# Side-chain changes in a minibinder against a Dyadobacter DUF4160 protein

The target is a DUF4160 domain-containing protein from Dyadobacter.

Target sequence: MPELLRLFGLRFFFYSNDHRPPHVHVRSNDGEARFSINPVNCLENNGLKKQDLYLAEAIVETNKDEFLRKWSEFFKS

Starting binder sequence: SNMIRGEIRRLKVERRAAYGPGYAILAKIEAAFNAPNSRAIRAEIRRLKRELKKYVVPASKYQHQIEALEAELDAIENNQ

Computed backbone of the complex, before any changes:
Amino acid sequence: MPELLRLFGLRFFFYSNDHRPPHVHVRSNDGEARFSINPVNCLENNGLKKQDLYLAEAIVETNKDEFLRKWSEFFKS
Amino acid sequence: SNMIRGEIRRLKVERRAAYGPGYAILAKIEAAFNAPNSRAIRAEIRRLKRELKKYVVPASKYQHQIEALEAELDAIENNQ
Repeated sequence: MPELLRLFGLRFFFYSNDHRPPHVHVRSNDGEARFSINPVNCLENNGLKKQDLYLAEAIVETNKDEFLRKWSEFFKS
Repeated sequence: SNMIRGEIRRLKVERRAAYGPGYAILAKIEAAFNAPNSRAIRAEIRRLKRELKKYVVPASKYQHQIEALEAELDAIENNQ
């Protein structure tokens, strides 16, 4: 499970069997959510609190180019 | 090396400096969502999200630098 970033108590990562379109998983102590990239949207929330969803949205938006680069490197498409 | 560890510690201090202000803004965003929905409240939420980004951007930059230095340190110490 490749980890992209840890920030503000949130962990951002891919699953090793993820596939297109690129997306990011976010985990906290309360649960997990999934975000699309381009555009950045919460696709699914399984337990993250609203504050953490707003924070995750800001972090994905800020880091989307780096996340896309790491996604491409990992999946070597 | 001690220089790389020192720089990592310095960057972690800078990154942590964003956490308090970021969480304070998040508390205001949550309070705004709990208020009755209005044009004024929606505008305030947009403003607060812009303010949040002012802390998220530098914190993200510091975190990427920390991770790069940690990888460099690991490579040095594991290739002795």

All structures and effects on binding are computed, and none has been tested by experiment.

## Contacts from the two binder helices

Against the running best, at this point the starting design, the Q63S mutant loses on predicted affinity. Gln63, in binder helix 2, lies against the target's strand residues Leu5, Arg6 and Leu7. Serine may be too short to cover this stretch, although the mutant cannot be placed reliably on the target. Gln63 stays.

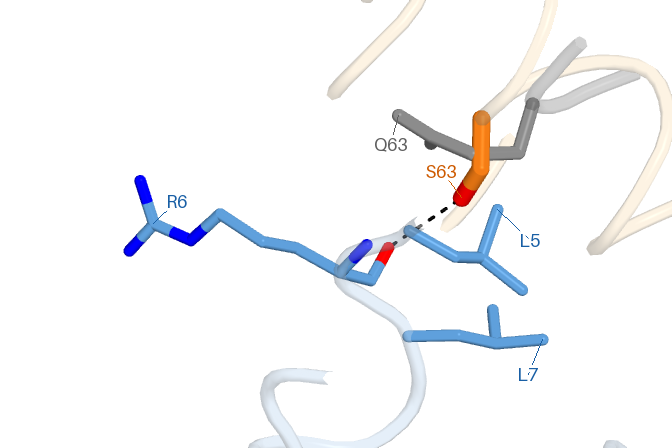
Q63S beside target Leu5, Arg6 and Leu7, with the old side chain in gray, the new one in orange and target residues in blue. Each close-up shows one of several predicted models, with close polar atoms joined by dashes; the text follows the consensus of the predictions, so the two can differ.

Here the binder carries I29V, which is predicted to underperform the running best by a wide margin. Ile29, in binder helix 1, rests against target Tyr54. Valine has one carbon fewer and could leave a gap beside the ring, but no dependable model of the complex confirms this. Ile29 is retained.

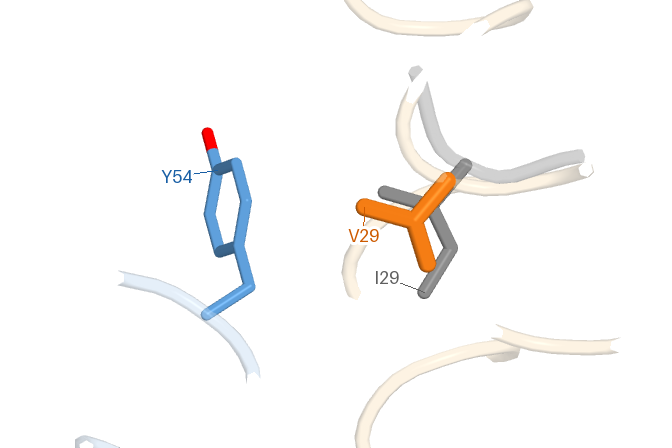
I29V beside target Tyr54.

Taken alone, the Y23R mutant is expected to bind the target more tightly than the running best. Tyr23, in binder helix 1, leans on target Phe8 and hydrogen-bonds to its backbone. Arginine preserves the hydrogen bond and trades the packing for a salt bridge with target Asp52. This pairing of opposite charges probably underlies the gain, and Y23R is carried forward.

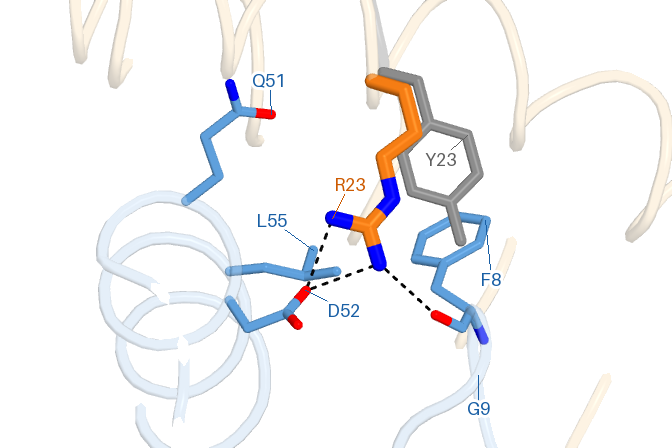
Y23R among target Phe8, Gly9, Gln51, Asp52 and Leu55.

## Along the target's strand

Against the running best, which now contains Arg23, the Q63L mutant loses heavily on computed affinity. Binder Gln63 contacts target Leu5 and Arg6 in this background, whereas the leucine mutant has no well-defined bound arrangement. Leucine is similar in size, so its forked shape or lack of a polar amide may be responsible. The change is dropped.

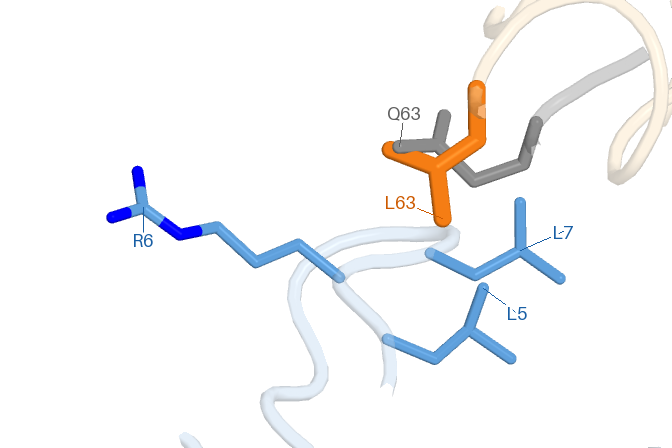
Q63L beside target Leu5, Arg6 and Leu7.

With Q63V, the binder is predicted to fall far short of the running best. Valine still meets target Leu5 but gives up the contact that glutamine makes with target Arg6. A short, β-branched side chain seems unable to span the strand, and it is also generally less favorable in a helix. Gln63 remains.

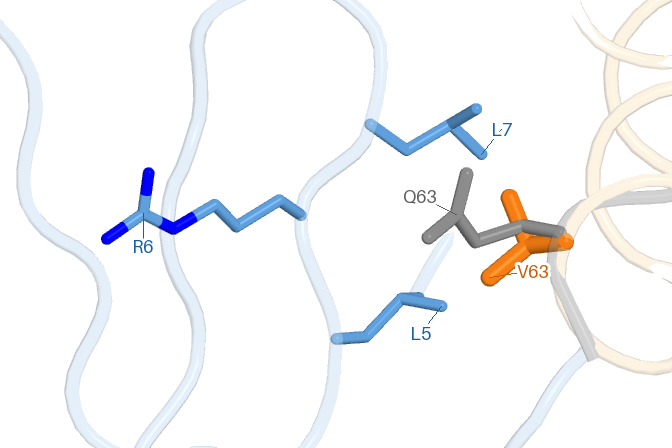
Q63V beside target Leu5, Arg6 and Leu7.

On its own, E67F is expected to make binding weaker than in the running best. Glu67, in binder helix 2, only grazes target Leu4, Leu5, Arg6 and Lys70, while phenylalanine settles against the first three. The added packing does not explain the loss; removing a negative charge near target Arg6 and Lys70 might. Glu67 is kept.

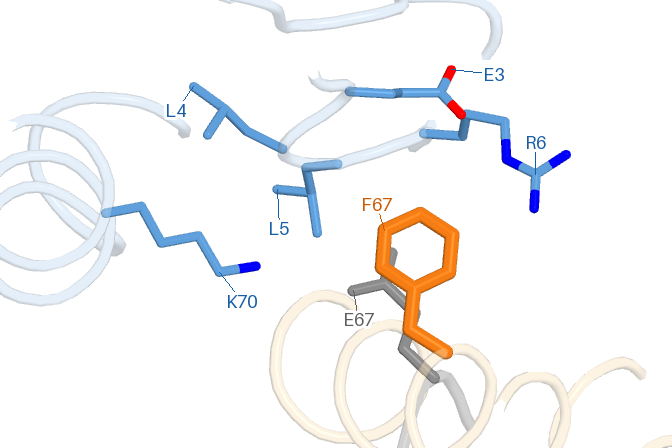
E67F among target Glu3, Leu4, Leu5, Arg6 and Lys70.

## Across the target's loop, helix and strand

Against the running best, the R23N mutant loses a great deal of predicted affinity. Binder Arg23 reaches both the backbone of target Phe8 and the carboxylate of target Asp52, but the shorter, neutral asparagine merely brushes Phe8. A salt bridge appears elsewhere, between binder Lys49 and target Glu57, and apparently does not compensate. Arg23 stays.

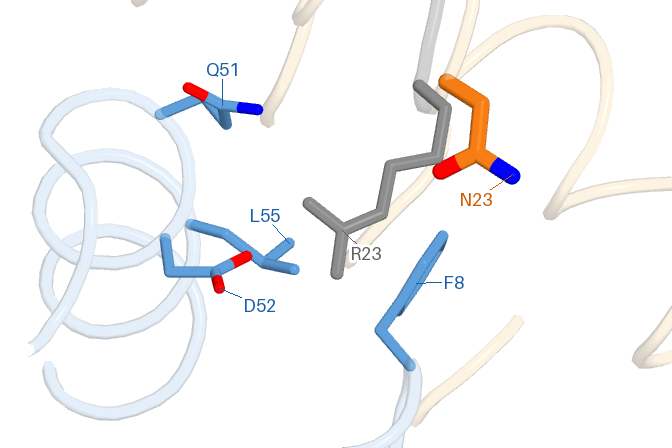
R23N among target Phe8, Gln51, Asp52 and Leu55.

The binder carrying F33Y outperforms the running best in modeled binding. Phenylalanine and tyrosine at this helix 1 position both sit against target Tyr54, so the contacts do not account for the difference. The hydroxyl may suit a partly exposed site while leaving the aromatic contact intact. F33Y joins Y23R in the running best.

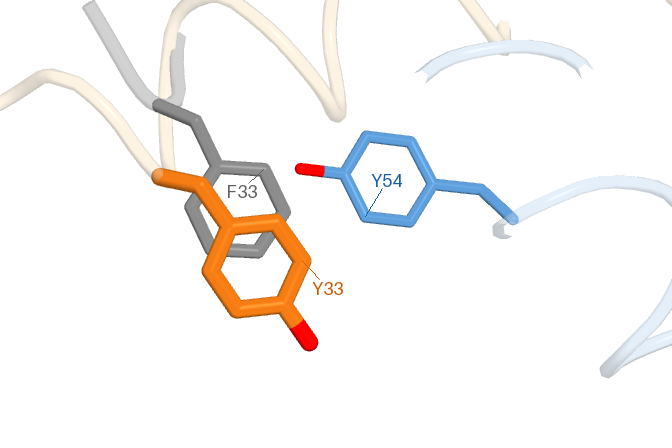
F33Y beside target Tyr54.

Taken alone, the Q63I mutant is expected to bind far less tightly than the running best. Binder Gln63 now lies along target Leu5, Arg6 and Leu7 and hydrogen-bonds to the Arg6 backbone. An isoleucine side chain cannot form that bond, which plausibly contributes to the loss, though the mutant's placement is uncertain. Gln63 is retained.

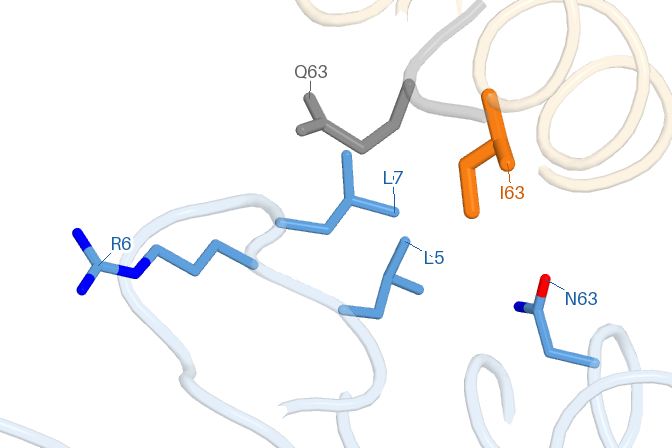
Q63I laid onto the earlier design's pose, with target Leu5, Arg6, Leu7 and Asn63.

Against the running best, the V56H mutant loses sharply on computed affinity. Val56, in binder helix 2, nestles against Ala58, Ile59 and Thr62 of the target helix. The larger, more polar histidine probably fits this mostly nonpolar patch poorly, but no trustworthy bound structure emerges for it. Val56 remains.

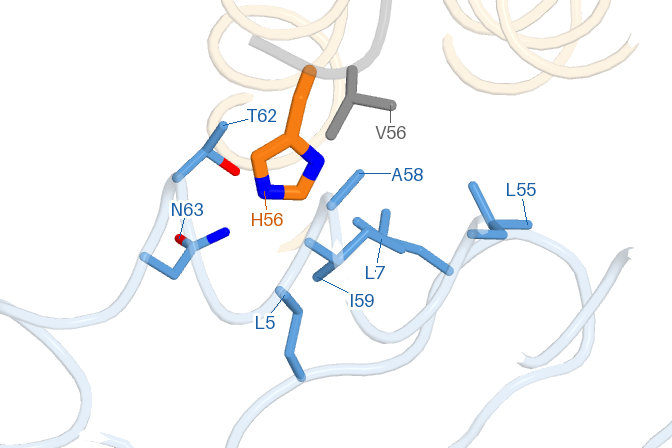
V56H among target Leu5, Leu7, Leu55, Ala58, Ile59, Thr62 and Asn63.

## The face of binder helix 1

Here the binder carries A27L, which is predicted to underperform the running best. Binder Ala27 has only marginal contact with target Gln51, and leucine extends far enough to press against it. A nonpolar group may be a poor neighbor for this polar residue, but the contacts give no firm explanation. Ala27 is kept.

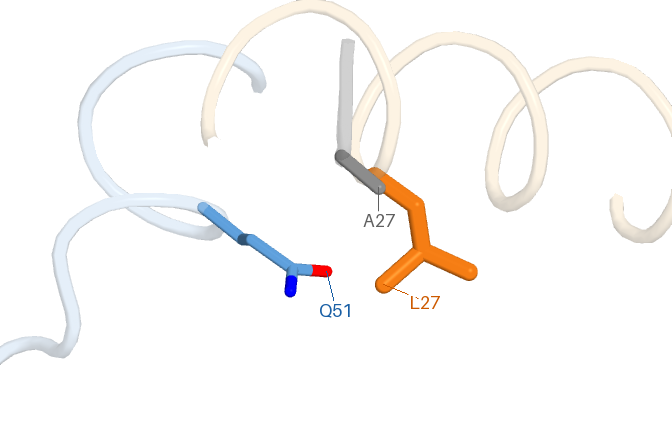
A27L beside target Gln51.

Repeated in the Tyr33 background, R23N is expected to bind about as tightly as the running best. In this comparison, binder Arg23 and Asn23 each only skim target Gln51. Binder Arg15 and Tyr19 gain contacts with target Phe8 and Leu55, respectively, while binder Val56 and Ala59 lose theirs with target Thr62 and Leu7. The contrast with the earlier R23N mutant suggests that arginine helps mainly when it engages target Phe8 and Asp52. Arg23 stays.

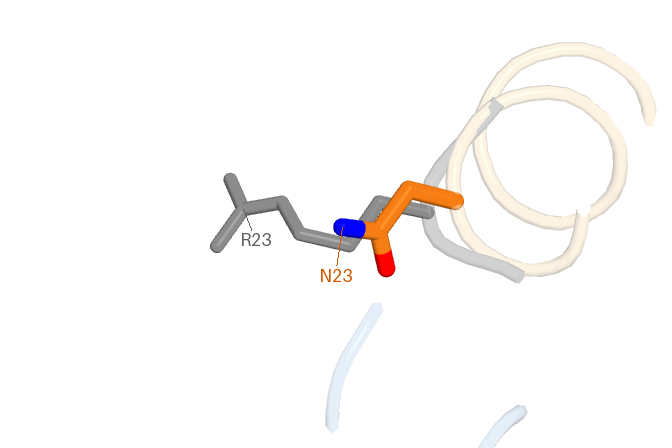
R23N, with no target residue close enough to be drawn.

Against the running best, the Y33L mutant loses substantially on predicted affinity. Leucine touches target Tyr54, as binder Tyr33 does, so the presence of a contact cannot explain the large drop. A flat aromatic ring probably complements the target's ring better than a branched aliphatic group. Tyr33 is retained.

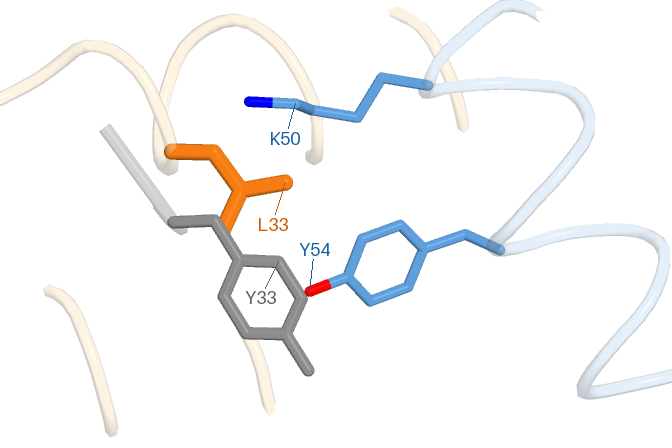
Y33L beside target Lys50 and Tyr54.

The binder carrying A18L outperforms the running best in computed binding. Neither alanine nor leucine makes more than glancing contact with target Phe8. The neighboring binder Tyr19, however, gains packing against target Leu7 and a hydrogen bond to the Phe8 backbone, while binder Gln63 loses contact with target Arg6. The benefit may therefore be indirect, through better seating of Tyr19. A18L is carried forward with Y23R/F33Y.

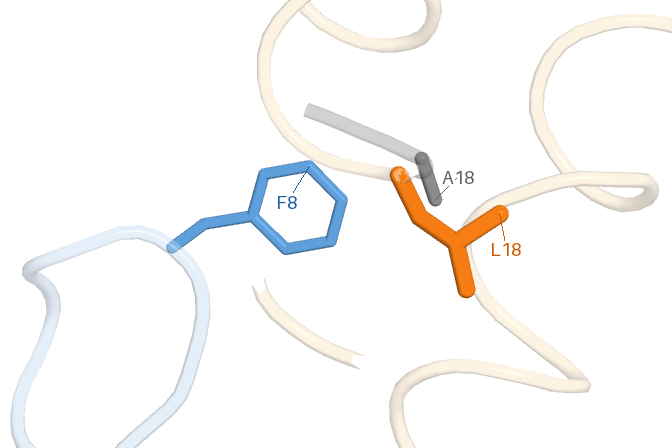
A18L beside target Phe8.

## The target's helix and nearby Leu7

Taken alone, the V56L mutant is predicted to bind much less tightly than the running best. Leucine keeps valine's contacts with target Ala58 and Ile59 but exchanges Thr62 for Phe8. Binder Ile29, Leu52 and Ala59 also lose their respective contacts with target Tyr54, Ala58 and Phe8. The extra bulk seems to unsettle the surrounding interface, consistent with the histidine result. Val56 remains.

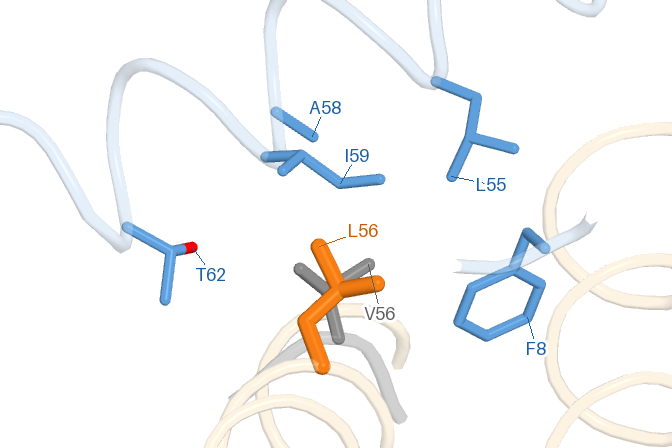
V56L among target Phe8, Leu55, Ala58, Ile59 and Thr62.

Against the running best, the K49H mutant ties on modeled affinity. Lys49, in binder helix 2, forms a salt bridge with target Glu57, whereas histidine finds no persistent partner on the target. This ion pair apparently contributes little, perhaps because water competes for both charges. Lys49 is kept.

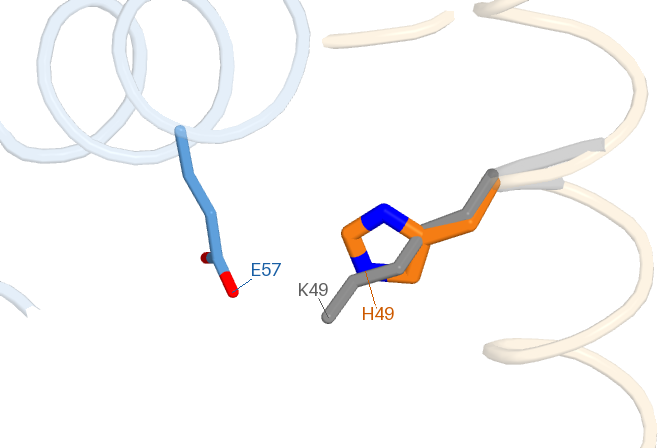
K49H beside target Glu57.

With R15E, the binder roughly matches the running best in predicted binding. Arginine and glutamate at this helix 1 position both lie against target Leu7, suggesting that the contact uses the side chain's hydrocarbon portion regardless of charge. Binder Gln63 regains contact with target Arg6, while binder Tyr19 loses it with target Leu7. Arg15 stays.

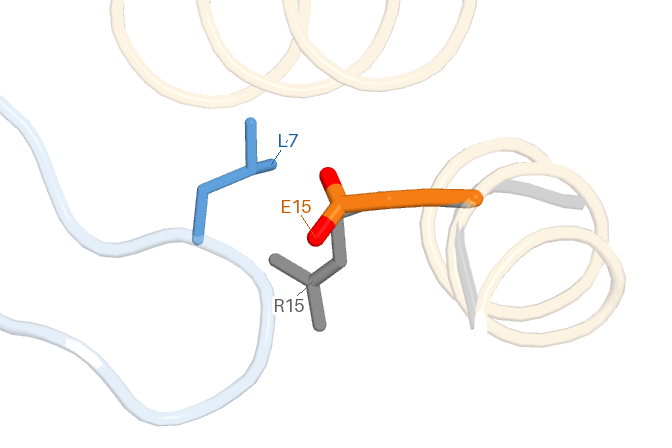
R15E beside target Leu7.

On its own, L26D is expected to weaken binding relative to the running best. Leu26, in binder helix 1, fits against target Gln51, Tyr54 and Leu55, and aspartate retains only Gln51. Binder Arg23 and Leu52 pick up contacts with target Leu55, but these probably cannot offset replacing a hydrophobic side chain with a charged one. Leu26 is retained.

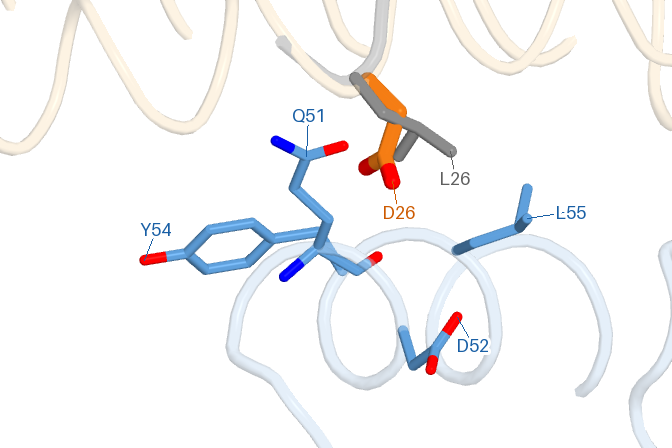
L26D among target Gln51, Asp52, Tyr54 and Leu55.

## The interface as a whole

The best design overall carries A18L/Y23R/F33Y. It is predicted to bind far better than the starting design, and its interface is modeled with confidence.

Final binder sequence: SNMIRGEIRRLKVERRALYGPGRAILAKIEAAYNAPNSRAIRAEIRRLKRELKKYVVPASKYQHQIEALEAELDAIENNQ

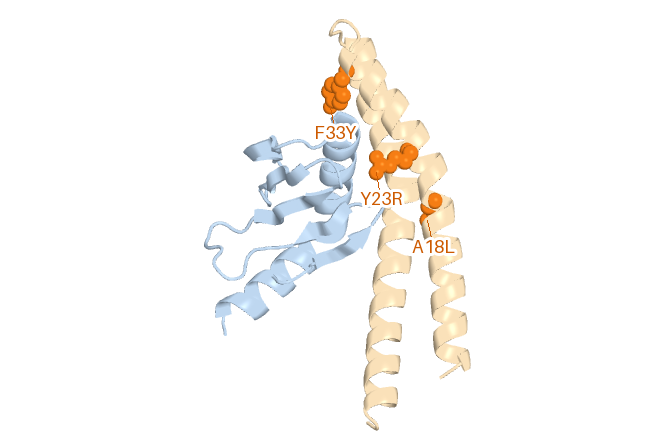
The final complex, with the target in pale blue, the binder in pale orange and the A18L/Y23R/F33Y side chains as orange spheres.

The predictions favor a closely fitted, largely nonpolar surface against the target helix. Binder Leu26, Ile29 and an aromatic residue at position 33, preferably tyrosine, gather around target Tyr54, while binder Glu30 hydrogen-bonds to target Gln51. Binder Leu52 meets target Ala58, and position 56 is best served by a compact valine against target Ala58, Ile59 and Thr62.

At the target's strand and loop, the models favor long side chains with polar ends. Binder Gln63 outranks serine, leucine, valine and isoleucine along the strand. Binder Tyr19 and Arg23 hydrogen-bond to the backbone of target Phe8, with leucine preferred to alanine at nearby position 18. Arg23 also pairs with target Asp52, although not in every model. Binder Ser60 and His64 hydrogen-bond to target Asn63, but neither is varied, so their contribution is unknown.

Binder positions 15 and 49 tolerate the changes tried. The predictions argue against shortening Ile29, enlarging Val56, putting aspartate at position 26, removing the ring at position 33 or replacing Gln63. They also disfavor bulky nonpolar residues at positions 27 and 67, where added contact comes with weaker computed binding.